Notebook: single and paired mutations in a minibinder against an AbiV family protein

Target, AbiV family abortive infection protein from Gammaproteobacteria (possibly one domain of it): MKFERYFQLIDFVEAEIHGIKGEVEGIGNKQSMSLHFLALDHARAIAILIDRKAFSSALALLRVLYESSIRGCWLKYCANEEQLELFIENDHLPKLKKLVKEVDHKMDFKGSLTSIHENDMECLCGFTHSGLTPMNANFDGKTYKNGYSIEQVEAALDFAVYYLRISFMELISYANNRDLETIFTKFETYLTK
Starting design, a minibinder of 63 residues: MSDAAREALRRAFERFPDLDPDDIGSPEALAEAMGSPAFYLMEETGLTLQEIYDAFRASRRRR

In silico complex, binder last:
Amino acid sequence: MKFERYFQLIDFVEAEIHGIKGEVEGIGNKQSMSLHFLALDHARAIAILIDRKAFSSALALLRVLYESSIRGCWLKYCANEEQLELFIENDHLPKLKKLVKEVDHKMDFKGSLTSIHENDMECLCGFTHSGLTPMNANFDGKTYKNGYSIEQVEAALDFAVYYLRISFMELISYANNRDLETIFTKFETYLTK
Amino acid sequence: MSDAAREALRRAFERFPDLDPDDIGSPEALAEAMGSPAFYLMEETGLTLQEIYDAFRASRRRR
């Protein structure tokens, strides 16, 4: 996604989620809502960092955005009462790979969520671990300025938008007094070229 | 309505067996109860949220 379109999408998302109240029944739903708000906060932080050309830091946030969105879905759709108690009392969750598989099945993503996890997880770990930036920008081994091409960062924003969309749709589903179909249609216009 | 859309609706409503039509009186109430899957169902079927809601009501009234 182009940077300007991503910034416009973040502005739209922030405007639409403003004033959504956390008055939901069930501790799983409350925890899920908090994690989806956190995912959107990470998506906003990515926009700020890209605007300031802090690309390595922006890419490092992709993993926490992804984790927050997946955990939010898992707590709402997959976790039972015992698992919710373990999370609330002991900060215990199954491994992320297991969460992804269960969310993929329960929300009928038809393996697409699992495939993204398996194919992209090593790259995401490289952005957040060891303090080393991935240096495999194959088309330009001469560029030492930031270690990433603009095209690589734009492709990484497609990953961010995928999970941003999940978390946004979860939050907006609670906005009973709004025209949800118009909001959904407007969001989708940012995904087309 | 296409056969593909009808099947997608059937599969979606089976994943939410506990949704009570007496508690769901609007398309927006259905979206709140289903969460983001309601929007993915709109995308998959090409149906409006109103049309999905009408199909939900019909699916839960049969005896």

No binding was measured here: the structures were modelled, and each variant was judged in silico by how favorable its interface with the target looked. Each was compared with the parent, meaning the best design so far.

The site on the target was mostly helical. It offered apolar and aromatic side chains (Tyr77, Met107, Met169, Ile172, Tyr174, Leu180, Phe184), charged ones (Lys106, Arg165, Glu181, Glu188), and loops carrying Asp108, Phe109, Lys110 and the stretch from Ala175 to Arg178. In the starting design, binder helix 3 supplied much of the contact. Its Phe39 lay against Met169, Ile172, Ser173, Leu180 and Phe184, while Arg11 and Arg15 on helix 1 formed salt bridges with target Asp108.

1. Mutations Glu32→His (helix 2) and Glu43→Ser (helix 3) were made together in the starting design. Once they were introduced, the binder became a tighter binder, by prediction, and this variant became the parent. Glu32 had rested on target Tyr174 and hydrogen-bonded to Asn176; His32 kept Tyr174 and bonded to the backbone of Ser173 instead. Glu43 had paired with Arg165 but sat near the like-charged Glu188; Ser43 made only slight contact there. Relief of that repulsion may have helped, though the two mutations were not separated.

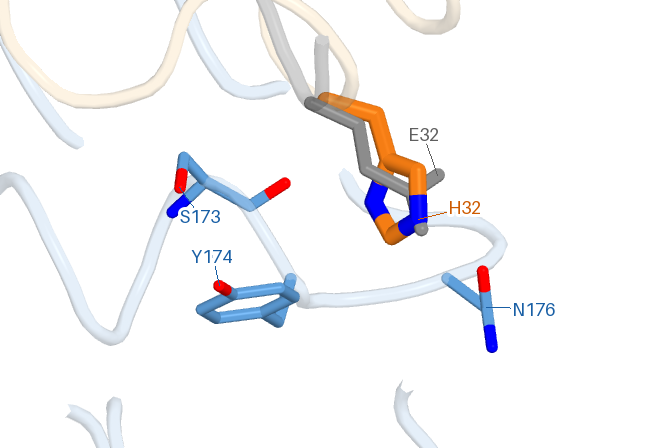
Close-up of Glu32→His, with the old side chain gray, the new one orange and target residues Ser173, Tyr174 and Asn176 blue. Dashes in these pictures mark polar contacts in a single prediction; a bond that most other predictions lack is treated as absent in the text.

2. Mutations Tyr40→Trp (helix 3) and Gln50→Lys (helix 4) were added to the parent. Together they were likely, relative to the running best, beneficial for binding the target, and the variant became the new parent. Tyr40 had covered target Phe109 and Arg165; Trp40 covered these and also Ile166 and Met169. Residue 50 only grazed Glu181, before and after. The larger aromatic surface of Trp probably suited this partly apolar patch, but a share for Lys50 could not be excluded.

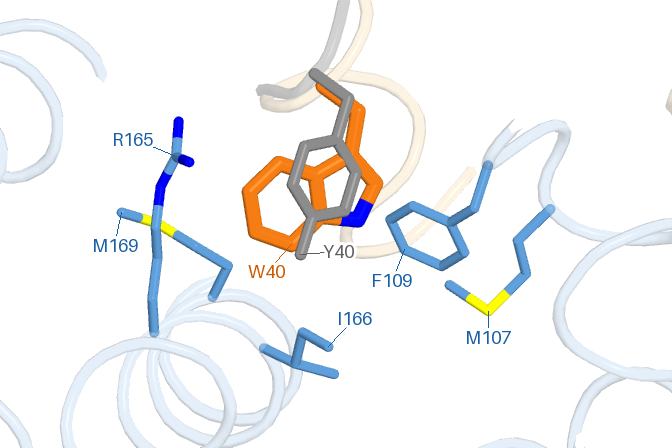
Close-up of Tyr40→Trp, with target residues Met107, Phe109, Arg165, Ile166 and Met169.

3. Change: Ala12→Ile (helix 1). Predicted effect on the binder's hold on the target: much looser. The parent was kept. Neither Ala12 nor Ile12 held a lasting contact with the target, so the loss was not explained at the position itself. Elsewhere, Arg15 lost its hydrogen bond to the backbone of Lys106, and Glu44 lost its salt bridge with Lys110. The bulkier Ile may have disturbed the binder's own packing, but the contacts did not show this.

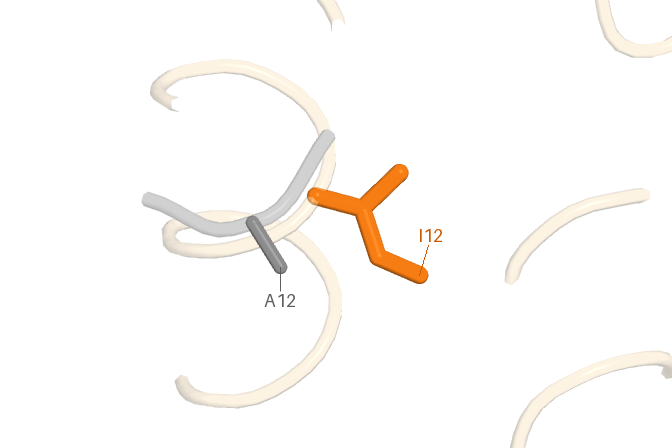
Close-up of Ala12→Ile, where no target residue is close enough to be drawn.

4. His32→Gln and Trp40→Phe in the binder: likely a much poorer binder than the running best, so the parent stood. His32 had lain against target Tyr174 and Ala175 and bonded to the backbones of Ser173 and Ala175. Gln32 kept the bond to Ala175 and touched Ser173, but lost Tyr174. Phe40 still met Phe109, Arg165 and Ile166, without Met169. Arg15 also lost its bond to the Lys106 backbone, and the backbone of Ser36 its bond to Tyr77. Both new side chains lacked some of the old ring surface, a possible reason; the pair did not show which mattered more.

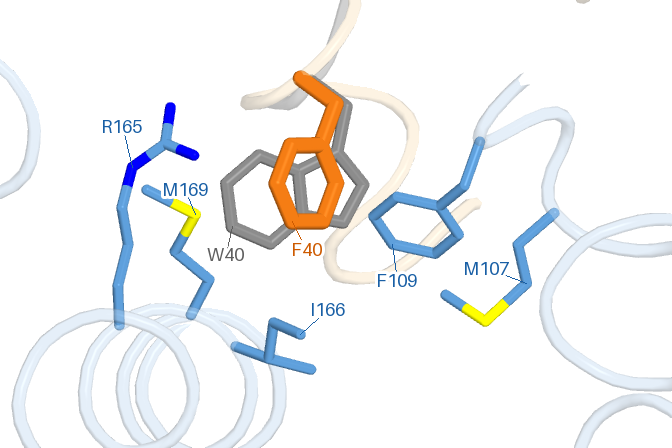
Close-up of Trp40→Phe, with target residues Met107, Phe109, Arg165, Ile166 and Met169.

5. Mutations Pro37→Trp and Trp40→Asp, both on helix 3, were tried together. Once they were introduced, the binder became a much weaker binder in the prediction, and the parent was retained. Pro37 had sat against target Tyr77 and Met107, and Trp40 against Phe109, Arg165, Ile166 and Met169. The model could not place this variant reliably, so its new contacts could not be read. A charged Asp in place of a large apolar ring was a plausible cause, but bulky Trp37 was equally open to suspicion.

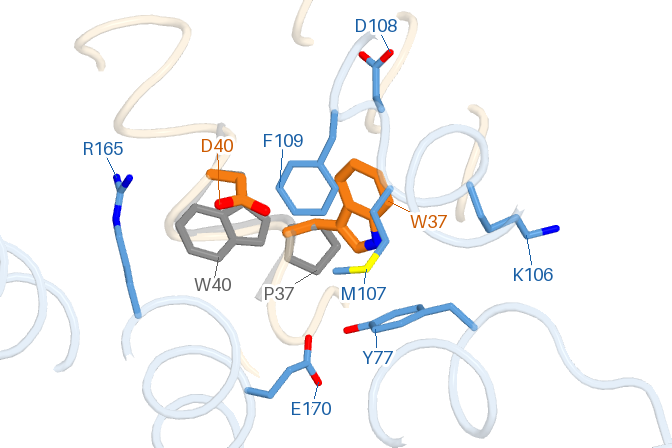
Close-up of Pro37→Trp and Trp40→Asp, laid onto the earlier design's pose, with target residues Tyr77, Lys106, Met107, Asp108, Phe109, Arg165 and Glu170.

6. Ala31→Val (helix 2), made alone, was likely, relative to the running best, beneficial for binding the target. It was carried forward in the new parent. Ala31 had made only marginal contact with target Ser173 and Leu180; Val31 lay firmly against both. Nearby, Glu28 shifted from Leu180 to Asn176 and bonded to the backbone of Asn177, Leu49 gained contact with Leu180, and His32 gave up its bond to the Ser173 backbone. The modest extra apolar bulk of Val probably filled space beside Leu180.

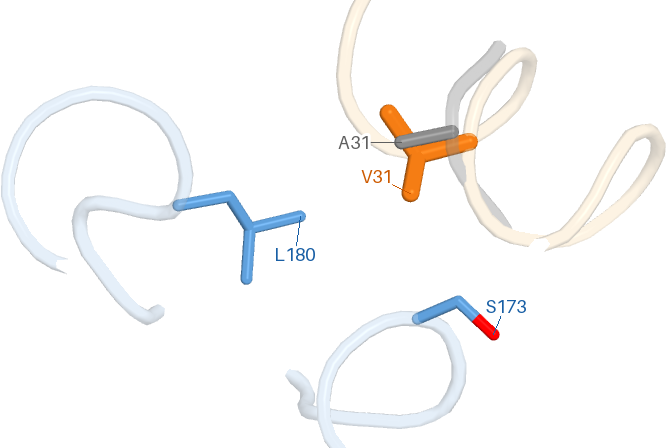
Close-up of Ala31→Val, with target residues Ser173 and Leu180.

7. Change: Arg11→Pro (helix 1) and Leu49→His (helix 4). Predicted effect on the binder's hold on the target: looser. The parent was unchanged. Arg11 had formed a salt bridge with target Asp108, though near the like-charged Lys110; Pro11 had no lasting contact. His49 stayed against Glu181 and kept the backbone bond to it, but lost Leu180. Arg15, Trp40 and Met42 each lost a contact too, while Ser43 gained Phe184. Proline, which cannot carry a charge and tends to disrupt helices, may have contributed, but the pair left the blame shared.

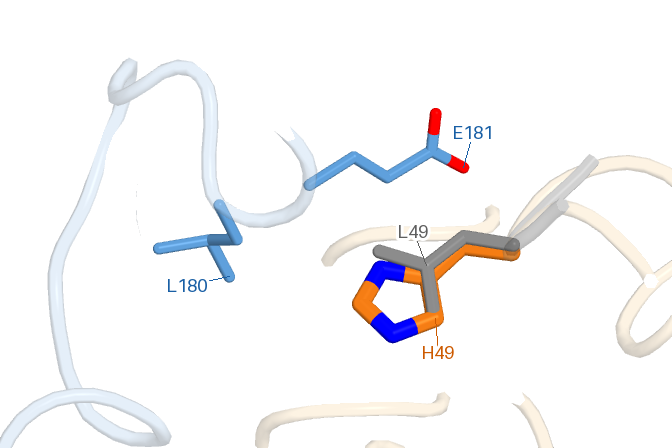
Close-up of Leu49→His, with target residues Leu180 and Glu181.

8. His32→Phe and Leu49→Ala in the binder: likely a much poorer binder than the running best, and the parent stayed. Phe32 kept its place against target Tyr174 and added Asn176, but lost the hydrogen bond to the backbone of Ala175. Ala49 lost Leu180 and the backbone bond to Glu181, which it now only brushed. Glu28 lost its contacts with Asn176 and Asn177, and Val31 lost Ser173. Phe cannot make the side-chain hydrogen bond that His did, which may be part of the loss; the smaller Ala49 may be another.

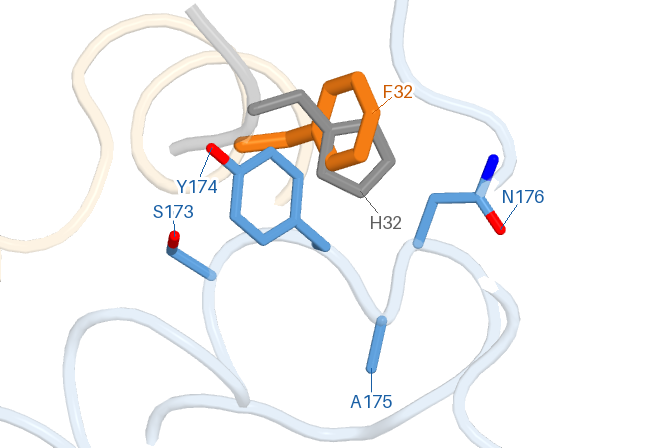
Close-up of His32→Phe, with target residues Ser173, Tyr174, Ala175 and Asn176.

9. Pro37→Tyr was tried alone on helix 3. Once it was introduced, the binder became a much weaker binder, as modelled, and was not carried forward. Pro37 had rested against target Tyr77 and Met107. Tyr37 kept Met107 and gained contact and a hydrogen bond with Asp108, but lost Tyr77, as did the binder's Phe16. The larger Tyr probably did not fit the space that compact Pro had filled, and the new hydrogen bond did not make up for it.

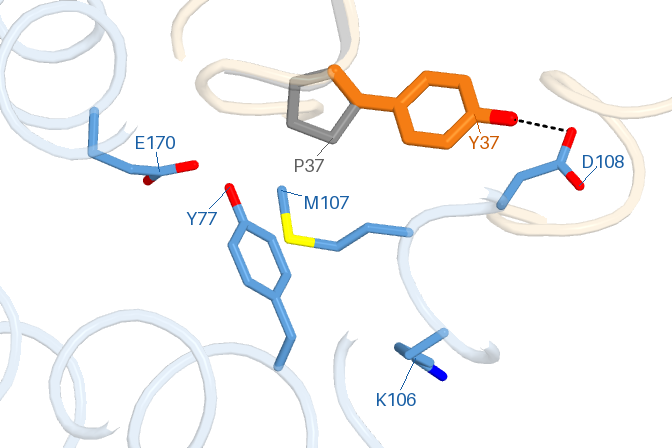
Close-up of Pro37→Tyr, with target residues Tyr77, Lys106, Met107, Asp108 and Glu170.

10. Trp40→Met, again a lone mutation, was likely, relative to the running best, neutral for binding the target. The parent, with Trp40, was kept. Met40 gave up target Arg165 and Ile166 but still met Phe109 and Met169, and added Met107. Met is apolar and fairly long, which may be why it could stand in for the ring here.

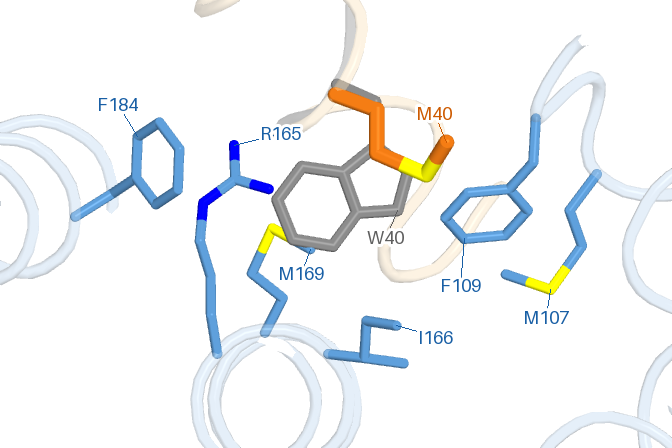
Close-up of Trp40→Met, with target residues Met107, Phe109, Arg165, Ile166, Met169 and Phe184.

11. Change: Met42→Glu (helix 3) and Leu49→Ala (helix 4). Predicted effect on the binder's hold on the target: much looser. The parent was kept. Met42 had lain against target Glu181 and Phe184; Glu42 left Phe184 and faced Glu181 with the same charge. Ala49 lost all lasting contact, including the backbone bond to Glu181. His32 gained bonds to the Ser173 backbone and to Asn176, yet the prediction still fell. Repulsion between the two Glu residues was a likely contributor, alongside the loss at 49.

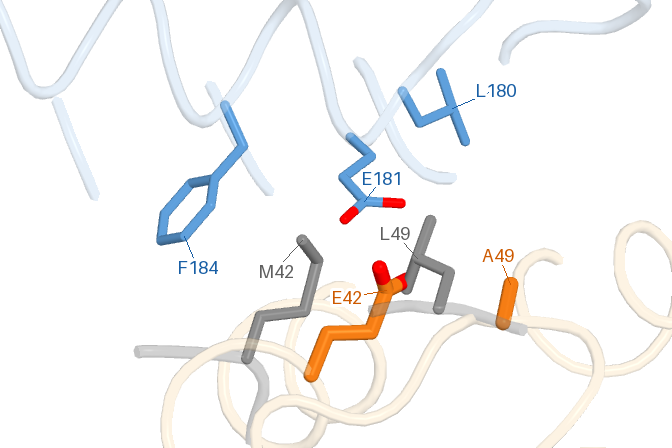
Close-up of Met42→Glu and Leu49→Ala, with target residues Leu180, Glu181 and Phe184.

12. Arg15→Ser (helix 1) and Met42→Tyr (helix 3) in the binder: likely a poorer binder than the running best, so the parent remained. Arg15 had formed a salt bridge with target Asp108 and bonded to the Lys106 backbone; Ser15 kept only a bond from its own backbone to Lys106. Tyr42 held Glu181 and Phe184 and added a hydrogen bond to Thr185. Thr48 lost Glu181 and Leu49 lost Leu180. The missing positive charge opposite Asp108 was the plainest candidate, though Tyr42 was not cleared.

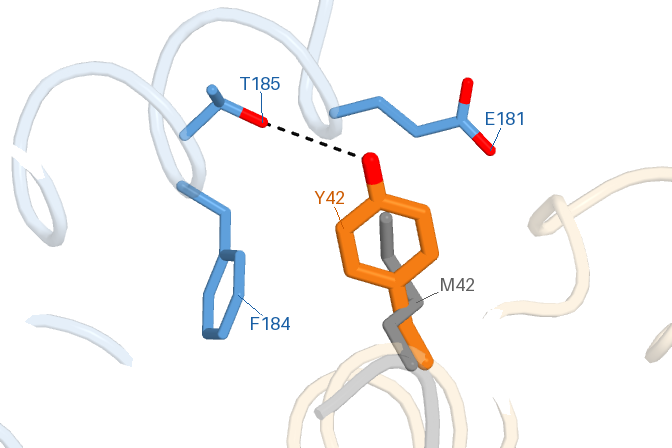
Close-up of Met42→Tyr, with target residues Glu181, Phe184 and Thr185.

13. Mutations Val31→Ala and Trp40→Phe were combined. Once they were introduced, the binder became a much weaker binder, by prediction, and the parent was retained. Ala31 again made only faint contact with target Ser173 and Leu180, and Phe40 lost Met169. Glu28 returned to Leu180, leaving Asn176 and Asn177, and His32 lost its bond to the Ala175 backbone. Both mutations removed apolar bulk, which may explain the direction, but not how the loss was divided.

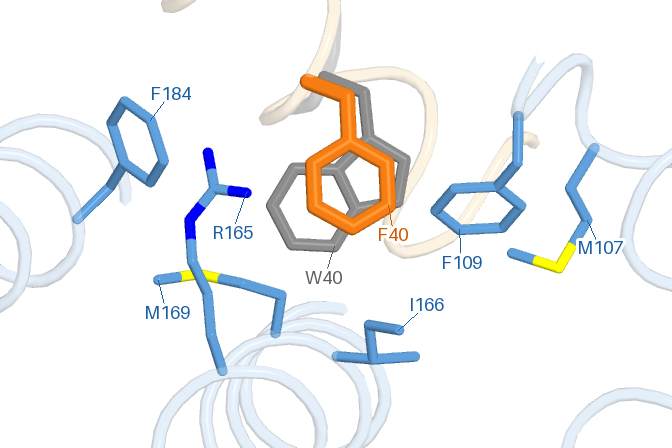
Close-up of Trp40→Phe, with target residues Met107, Phe109, Arg165, Ile166, Met169 and Phe184.

14. Phe39→Met and Glu44→Gly, both on helix 3, were together likely, relative to the running best, detrimental to binding the target. The parent stood. Met39 kept target Ile172, Ser173 and Phe184 but lost Met169 and Leu180. Gly44 lost the salt bridge with Lys110, along with the repulsion from Asp108. Arg15 gained contacts with Lys106, while Met34 lost its backbone bond to Tyr77 and Leu49 its apolar contacts. Gly has no side chain to replace the lost charge pair, a possible reason, as was the poorer coverage by Met39.

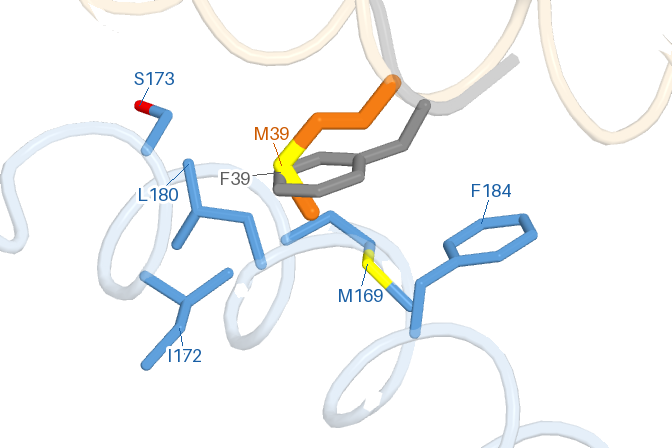
Close-up of Phe39→Met, with target residues Met169, Ile172, Ser173, Leu180 and Phe184.

15. Change: Glu28→Met (helix 2) and Leu49→Tyr (helix 4). Predicted effect on the binder's hold on the target: much looser. The parent was unchanged. Glu28 had lain against target Asn176 and bonded to the backbone of Asn177; Leu49 had covered Leu180 and Glu181. The variant had no dependable modelled position, so its contacts could not be compared. Met cannot replace the hydrogen bond of Glu28, which may have mattered, but the share of Tyr49 was unknown.

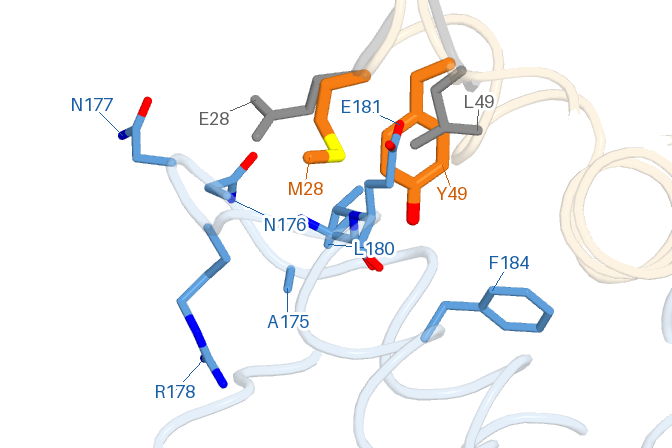
Close-up of Glu28→Met and Leu49→Tyr, laid onto the earlier design's pose, with target residues Ala175, Asn176, Asn177, Arg178, Leu180, Glu181 and Phe184.

The best design overall was the parent set by variant 6. It carried Ala31→Val, Glu32→His, Tyr40→Trp, Glu43→Ser and Gln50→Lys, and was predicted to bind far better than the starting design, with a confidently modelled interface.

Final design: MSDAAREALRRAFERFPDLDPDDIGSPEALVHAMGSPAFWLMSETGLTLKEIYDAFRASRRRR

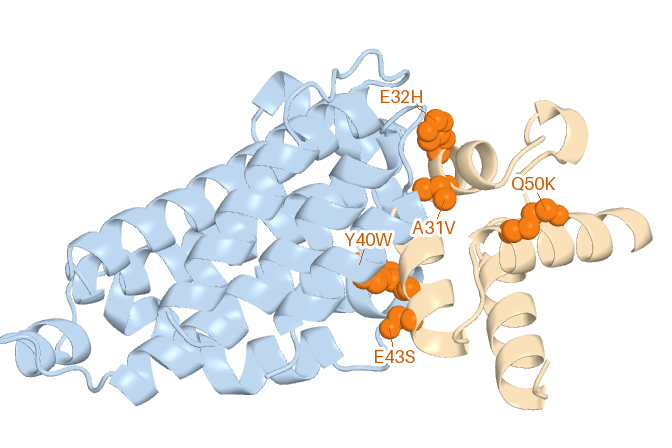
The whole final complex, with the target pale blue, the binder pale orange and the side chains that differ from the start as orange spheres.

What this target wants from a binder, as far as the predictions go, is an apolar core with polar and charged contacts around it. At position 40 they favor a large apolar side chain: Trp and Met were on par, while Phe and Asp appeared only in paired variants that fared much worse. Position 37 favors compact Pro; Tyr alone was costly, and Trp failed in a pair. Position 31 favors Val over Ala, beside target Ser173 and Leu180. Position 32 seems to favor His, which combines a ring against Tyr174 with hydrogen bonding to the nearby backbone, though every test there was paired.

The remaining lessons are less certain, because they too rest on paired mutations. The predictions favor keeping Phe39, Met42 and Leu49 against the patch around Leu180, Glu181 and Phe184, and avoiding a negative charge at 42. They also favor Arg11 and Arg15 facing Asp108, Glu44 facing Lys110, and Glu28 near Asn176 and Asn177. Position 12 is best left as small Ala, even though it does not touch the target.